A binder for this type II toxin-antitoxin system RelE/ParE family toxin, from Pseudomonadota, faces a mixed chemical surface. Along the site's helices, nonpolar side chains that favor burial lie beside glutamines and arginines that need water or a polar partner.

Target sequence: MPRLIWFPAALGDVQRAYRFLVTKNREAAQKAVGAIRSGVQILRHHPELGRPMEDMDREYREWLVDFGGSGYVILYRYDGEMVFIVAVRHQKEVGYTRVEKTLNP

Starting 80-residue minibinder: NPIDYKPKVKDDVISFKVNGKTVSLSLNKEVKLGEEKVSSIADEFLEFLEVMGYITEKEKKSISKEKFKEFLKKAHKALQ

Structure prediction before any mutation:
Amino acid sequence: MPRLIWFPAALGDVQRAYRFLVTKNREAAQKAVGAIRSGVQILRHHPELGRPMEDMDREYREWLVDFGGSGYVILYRYDGEMVFIVAVRHQKEVGYTRVEKTLNP
Amino acid sequence: NPIDYKPKVKDDVISFKVNGKTVSLSLNKEVKLGEEKVSSIADEFLEFLEVMGYITEKEKKSISKEKFKEFLKKAHKALQ
């Protein structure tokens, strides 16, 4: 089973989503974070399920976490051994707020 | 104590270990952290850690809120 690592930017994306929702509806905020967590657990077991990114290295994939009327897209990288959670966005966002391409120089 | 109070700071992100796993918290360095605001951030982040599974409910109750708030203030100052 591959090891899974969260990039700091991806954790920040989830925290930003949580902070936005918790001021409006605490239950919705908890459900959103829970769904993202469950989606990441699926990727840990099935890292090839996400769609490859056309404009990035083939190791980068997107996975949609859909839970009714709301959804989040997980940008991750799978190199055959490790799953890196790179960024998270709401499905209605045009793009990611911050993408650390990798800390490889 | 599940929290290692040794932060690493880069940009507006504070990273530290919780039960041996690295977590990150984004803090706006331009926002002053008054007592009410730091308390709110601490409560929200500890709840976030529990919902994400970094800590158990029992561990969350064992965490000194005053110590964690002091940690956040110190780390926020390091962003400056």
């Amino acid at each position: 089973m591959p090891r899974l690592i969260w990039f700091p930017a991806a954790l920040g994306d989830v925290q930003r989503a949580y902070r936005f929702l918790v001021t409006k509806n605490r239950e919705a905020a908890q459900k959103a974070v829970g769904a993202i967590r469950s989606g990441v657990q699926i990727l840990r077991h099935h890292p090839e399920l996400g769609r490859p990114m056309e404009d990035m290295d083939r190791e980068y994939r997107e996975w949609l976490v859909d839970f009714g009327g709301s959804g989040y897209v997980i940008l991750y990288r799978y190199d055959g051994e490790m799953v890196f959670i790179v960024a998270v966005r709401h499905q209605k966002e045009v793009g990611y707020t911050r993408v650390e391409k990798t800390l490889n120089p | 104590n599940p929290i290692d109070y040794k932060p690493k700071v880069k940009d507006d992100v504070i990273s530290f270990k919780v039960n041996g796993k690295t977590v990150s918290l984004s803090l706006n360095k331009e926002v002053k952290l008054g007592e009410e605001k730091v308390s709110s951030i601490a409560d929200e982040f500890l709840e976030f850690l529990e919902v994400m599974g970094y800590i158990t409910e029992k561990e969350k109750k064992s965490i000194s809120k005053e110590k964690f708030k002091e940690f956040l203030k110190k780390a926020h100052k390091a962003l400056q």

All structures and outcomes here come from a prediction model, not measurement, and real binding may differ. Mutated residues always belong to the binder, and each design is made from the running best and compared with it.

## Design 1

Strand residue Leu25 grazes target Gln15, while helical Phe48 packs against target Val14, Gln15 and Val33. Is Leu25 to Ile with Phe48 to Gln an upgrade for predicted binding?

No, it's a predicted downgrade, with no reliable placement on the target. Losing the nonpolar ring is a plausible cause, though the two mutations cannot be separated.

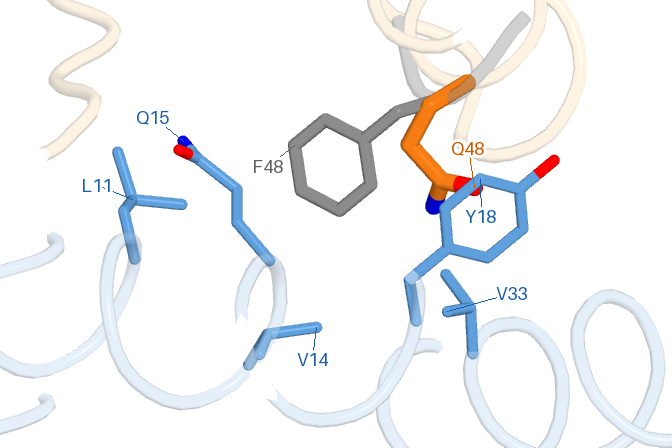
Phe48 to Gln, overlaid on the earlier pose near target Val14, Gln15 and Val33, with the old side chain gray, the new orange and target residues blue. The close-ups each come from a single predicted structure, whose polar contacts are dashed; only those that persist from model to model count as bonds in the text.

## Design 2

Loop residue Gly34 and helical Leu79 have no lasting target contact. Does Gly34 to Thr with Leu79 to Met reduce computed affinity?

No, predicted affinity increases, and both are kept. Neither new residue engages the target, so contacts do not explain the gain.

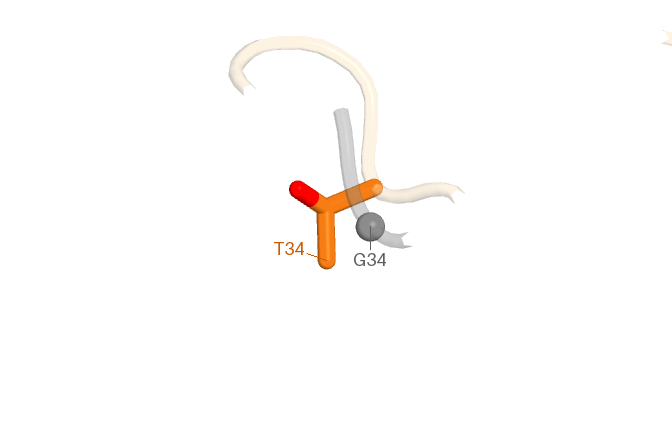
Gly34 to Thr, with no target residue near enough to draw.

## Design 3

Strand residue Ser26 makes backbone hydrogen bonds with target Gln15 and Arg19. Helical Val51 packs against target Gln30 and Val33 and has a backbone hydrogen bond with Arg37. Weaker or stronger, as modelled: the binder with Ser26 to Asp and Val51 to Asn?

Much weaker, the model predicts, and its position becomes uncertain. Burying either the new charge or the amide could be costly.

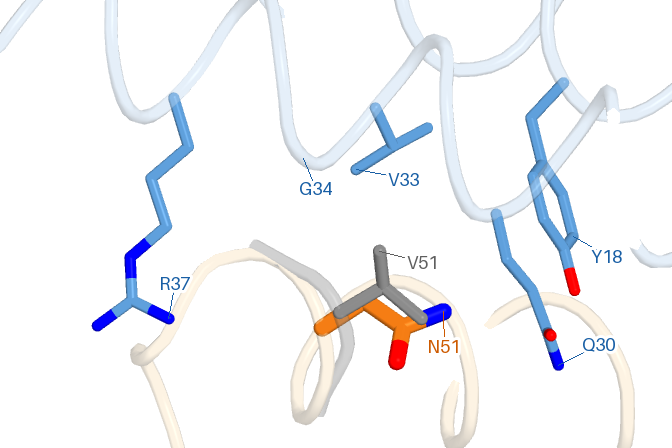
Val51 to Asn beside target Tyr18, Gln30, Val33 and Arg37.

## Design 4

Helical Glu44 lies against target Arg19 and forms a salt bridge with it. Would the Glu44 to Val variant be expected to bind less well?

Yes, far weaker binding is predicted, with no convincing pose. Short, uncharged valine presumably cannot replace glutamate's reach or charge.

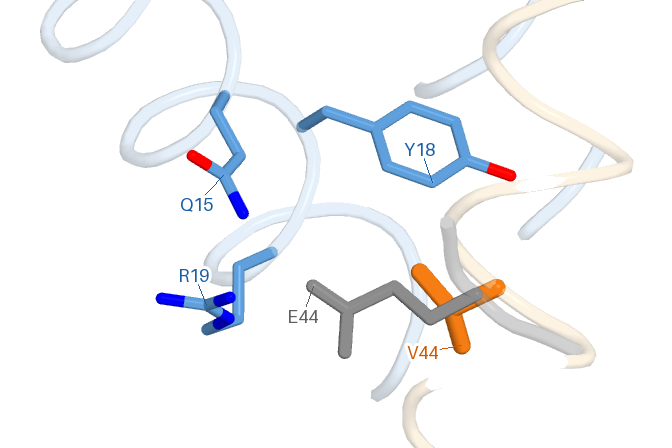
Glu44 to Val, overlaid on the earlier pose near target Gln15, Tyr18 and Arg19.

## Design 5

Glu44 pairs with target Arg19, and Phe48 rests on target Val14, Gln15, Tyr18 and Val33. Is Glu44 to Asn with Phe48 to Tyr an upgrade?

No, it's a large predicted downgrade, again without a dependable pose. The lost charge may suffice, so tyrosine's own effect is unknown.

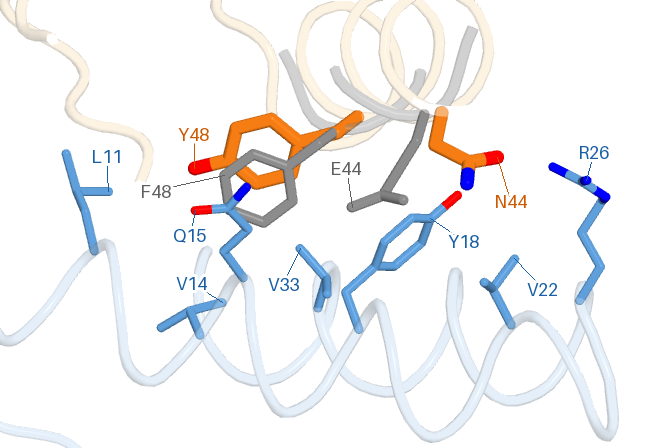
Phe48 to Tyr and Glu44 to Asn, overlaid on the earlier pose near target Val14, Gln15, Tyr18 and Val33.

## Design 6

Leu25 packs against target Gln15, and helical Met52 against target Trp6 and Val33. Does Leu25 to Ala with Met52 to Leu reduce predicted affinity?

Yes, computed affinity decreases. The binder relocates, with Leu52 on target Gly34, Ala35 and Phe67, and Ala25 brushing target Trp63 and Leu64. Either trimming the strand residue or branching the helical one may disturb the original fit.

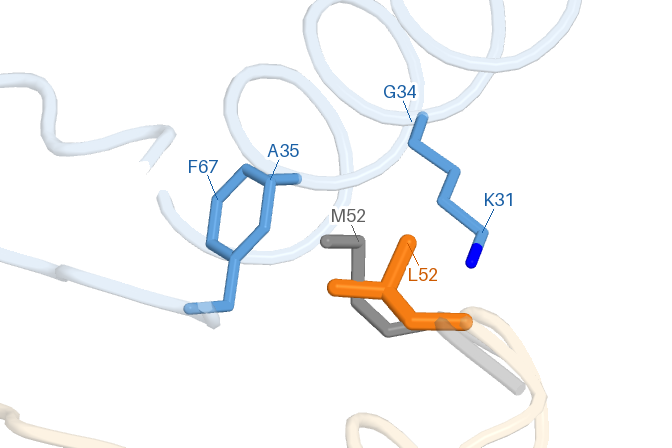
Met52 to Leu near target Gly34, Ala35 and Phe67, with the old binder overlaid on the new pose.

## Design 7

Strand residue Ser24 sits against target Pro8, and loop residue Gly53 skims target Arg37. Weaker or stronger, as computed: the binder with Ser24 to Asn and Gly53 to Thr?

Weaker, by prediction. In a different pose, Asn24 packs against target Leu64 and hydrogen bonds to Asp66, while Thr53 grazes target Lys31. The original arrangement may lack room for one of these larger residues.

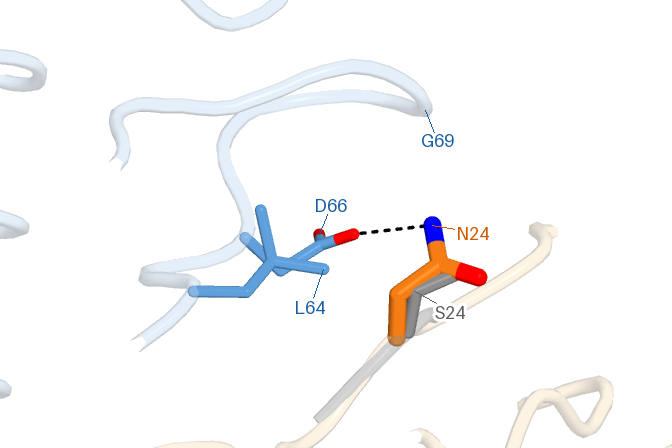
Ser24 to Asn near target Leu64 and Asp66, with the old binder overlaid on the new pose.

## Design 8

Val51 contacts target Gln30, Val33 and Arg37, while loop residue Tyr54 packs against target Leu11. Would the variant with Val51 to Leu and Tyr54 to Gln be expected to bind less well?

No; better binding is predicted, and both carry forward. Leu51 trades target Val33 for Tyr18, and Gln54 only brushes target Leu11. Binder Ser26 adds hydrogen bonds to target Gln15 and Arg19, and binder Met52 reaches target Val14, although binder Glu44 loses its salt bridge. Leucine's longer reach may help, but neither mutation is tested alone.

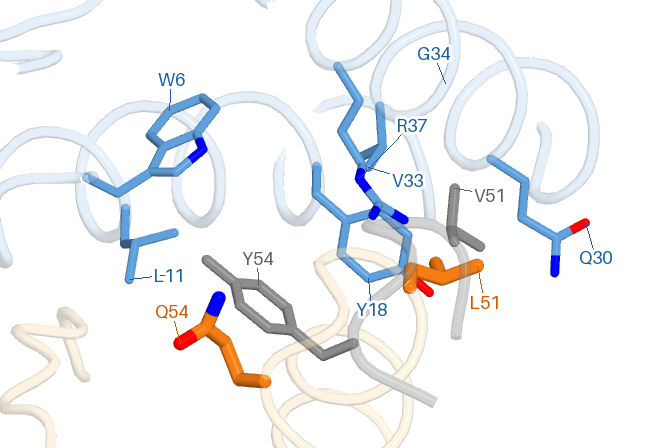
Val51 to Leu and Tyr54 to Gln near target Leu11, Tyr18, Gln30 and Val33.

## Design 9

Ser24 packs against target Pro8 and shares a backbone hydrogen bond with target Gly12. Is Ser24 to Asp an upgrade?

No, it's a modelled downgrade. Asp24 merely grazes target Gln15, and binder Leu25 and Ser26 lose contacts with that glutamine. As with asparagine, a larger side chain may push the strand away.

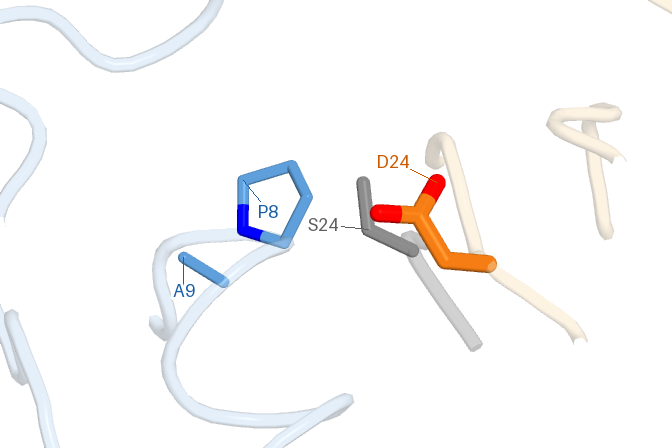
Ser24 to Asp beside target Pro8 and Ala9.

## Design 10

Ser26 hydrogen bonds to target Gln15 and Arg19 and packs against Arg16. Does Ser26 to Tyr reduce modelled affinity?

Yes, predicted affinity falls sharply, and no pose is trustworthy. The ring probably cannot fit where the strand approaches the helix so closely.

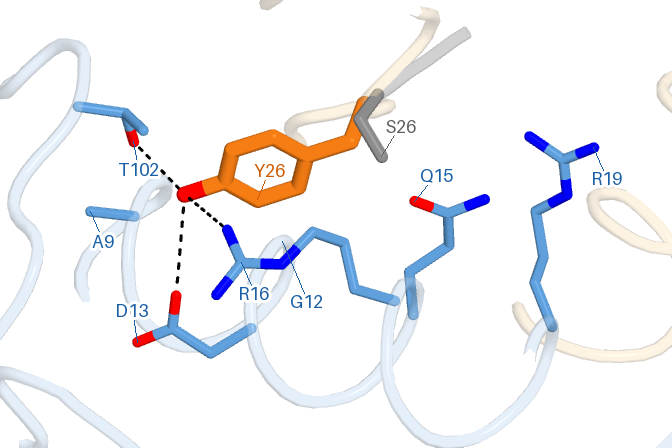
Ser26 to Tyr among target Gly12, Gln15, Arg16 and Arg19.

## Design 11

Helical Glu47 forms a salt bridge with target Arg26 and hydrogen bonds to Tyr18 and Gln30. Phe48 covers target Val14, Gln15 and Tyr18. Weaker or stronger, as predicted: the binder with Glu47 to Arg and Phe48 to Trp?

Weaker, in the model. The binder shifts, leaving Arg47 without a steady partner and Trp48 against target Ser38, Ile42 and Val65. Charge repulsion, extra bulk or both could be responsible.

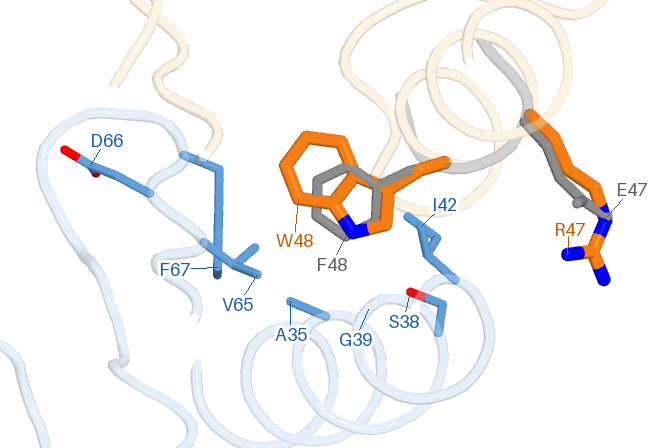
Phe48 to Trp and Glu47 to Arg near target Ser38, Ile42 and Val65, with the old binder overlaid on the new pose.

## Design 12

Helical Phe45 makes only glancing contact with target Gln15. Would the Phe45 to Ser variant be predicted to bind less well?

No; much better binding is expected, and Ser45 stays. It hydrogen bonds to target Gln15, suggesting that this amide prefers a small polar partner here. Elsewhere, binder Lys10 and Asp11 gain salt bridges with target Glu100 and Arg98, respectively, while binder Ser26 gives up its recently added hydrogen bonds.

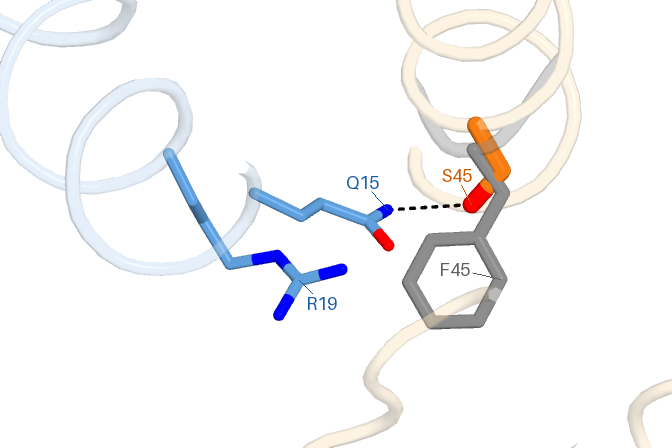
Phe45 to Ser beside target Gln15 and Arg19.

## Design 13

Strand residue Lys8 hydrogen bonds to the backbone of target Pro105. Leu51 packs against target Tyr18 and Gln30, with a backbone hydrogen bond to Arg37. Is Lys8 to Val with Leu51 to Tyr an upgrade?

No, it's an expected downgrade. Tyr51 retains leucine's contacts and adds a hydrogen bond to target Gln30, but Val8 finds no partner and binder Leu25 leaves target Gln15. These losses may outweigh the new bond.

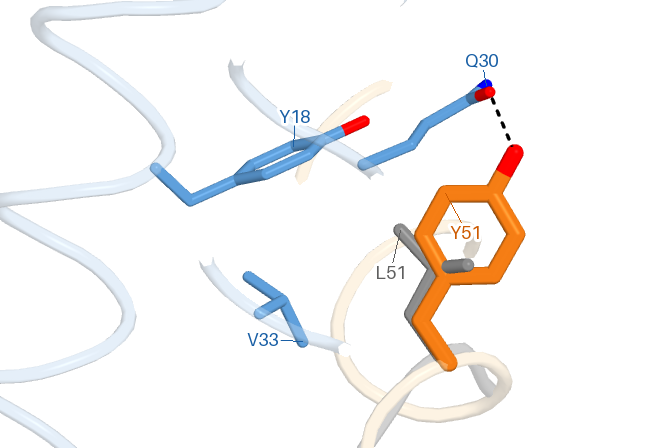
Leu51 to Tyr beside target Tyr18, Gln30 and Val33.

## Design 14

Glu44 again forms its salt bridge with target Arg19, also hydrogen bonding to Gln15 and packing against Tyr18. Phe48 lies on target Val14, Gln15 and Tyr18. Does Glu44 to Ile with Phe48 to Asp reduce predicted affinity?

Yes, modelled affinity drops steeply, and the binder cannot be placed with confidence. Removing a charge pair and putting charge against a nonpolar patch could each hurt.

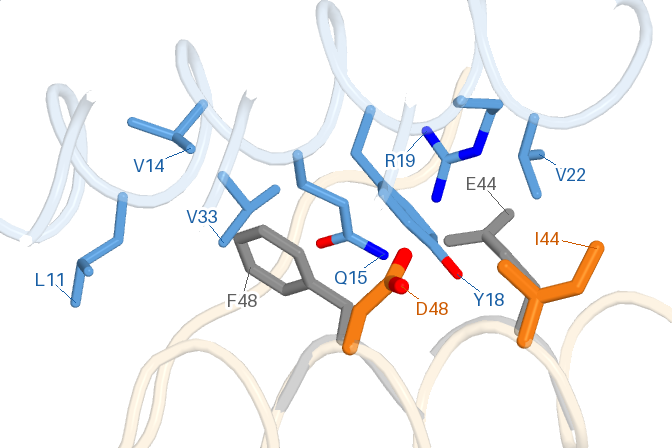
Glu44 to Ile and Phe48 to Asp, overlaid on the earlier pose near target Val14, Gln15, Tyr18 and Arg19.

## Design 15

Leu51 still leans on target Tyr18 and Gln30. Weaker or stronger, as modelled: the binder with Leu51 to Asp?

Far weaker, by prediction, with no settled pose. Like asparagine earlier, aspartate probably sheds water at a cost while offering little packing surface.

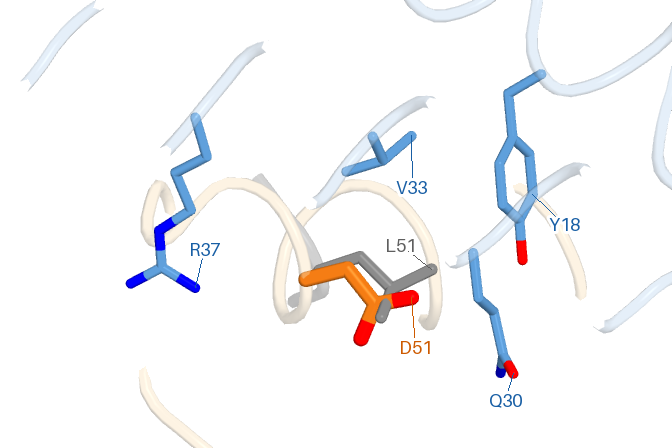
Leu51 to Asp near target Tyr18, Gln30, Val33 and Arg37.

## Design 16

Strand residue Ser15 brushes target Pro8, and helical Glu50 has no consistent target contact. Would the variant with Ser15 to Thr and Glu50 to Val be expected to bind less well?

No; the model predicts better binding, and both are retained. Thr15 still just brushes target Pro8, and Val50 grazes target Arg37. Such light contacts leave the gain unexplained.

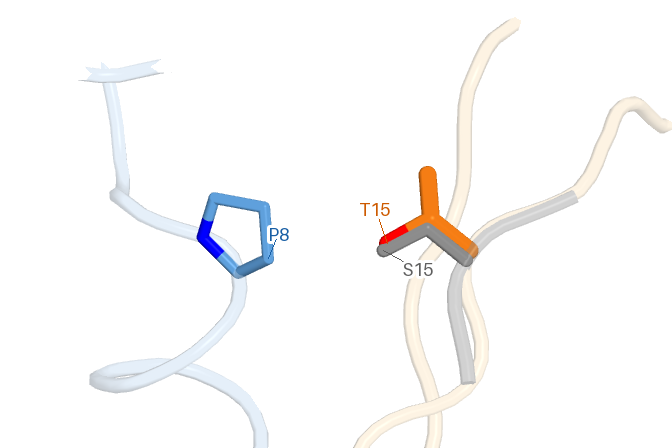
Ser15 to Thr beside target Pro8.

## Design 17

Loop residue Asp12 skims target Arg16, and Met52 packs against target Trp6, Val33 and Arg37. Is Asp12 to Trp with Met52 to Trp an upgrade?

No, it's a large predicted downgrade. Trp12 has no lasting contact, while Trp52 additionally reaches target Leu11 and Val14. However, binder Val13 and Ser24 leave target Pro8, and binder Lys10 replaces Lys8 at target Pro105. The added bulk may pry the strands away, though either tryptophan could be the cause.

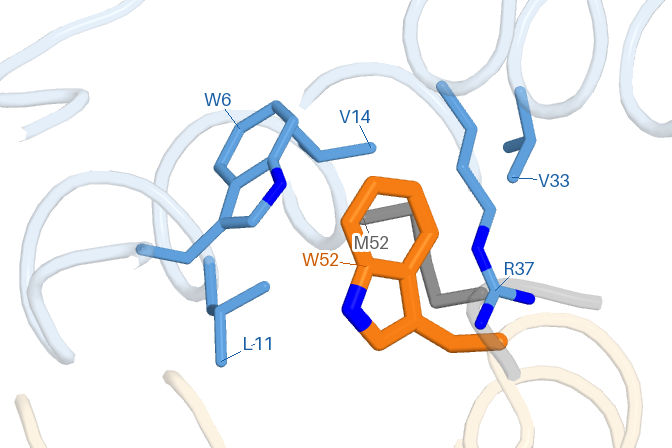
Met52 to Trp among target Trp6, Leu11, Val14, Val33 and Arg37.

## What this target wants

Design 16 is the overall best, predicted to bind far better than the start through a confidently modelled interface. It carries Ser15 to Thr, Gly34 to Thr, Phe45 to Ser, Glu50 to Val, Val51 to Leu, Tyr54 to Gln and Leu79 to Met.

Final sequence: NPIDYKPKVKDDVITFKVNGKTVSLSLNKEVKLTEEKVSSIADESLEFLVLMGQITEKEKKSISKEKFKEFLKKAHKAMQ

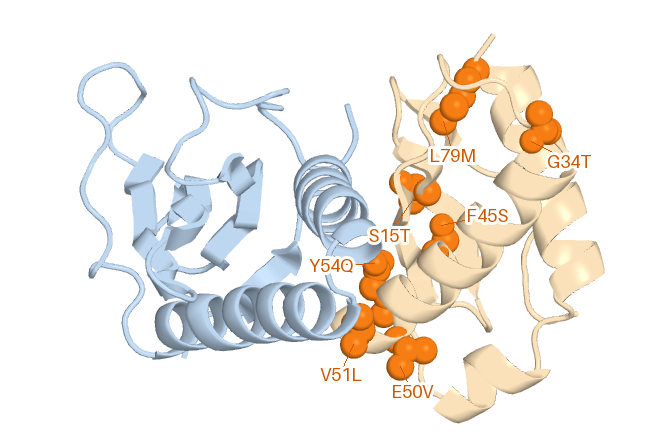
The final complex, with the target pale blue, the binder pale orange and side chains that differ from the start as orange spheres.

The predictions favor a binder helix with nonpolar Phe48, Leu51 and Met52 covering target Trp6, Val14, Tyr18 and Val33. Beside them, acidic Glu44 and Glu47 pair with target Arg19 and Arg26, and small, polar Ser45 hydrogen bonds to target Gln15. Binder Ser24 and Ser26 hold a strand close to the target's Pro8 to Arg19 stretch, while binder Lys8 and Asp11 reach target Pro105 and Arg98.

The predictions most clearly disfavor valine at binder position 44, aspartate at 24 or 51, and tyrosine at 26. Replacing binder Glu47, Phe48 or Met52 also looks risky, though each is changed only alongside another mutation.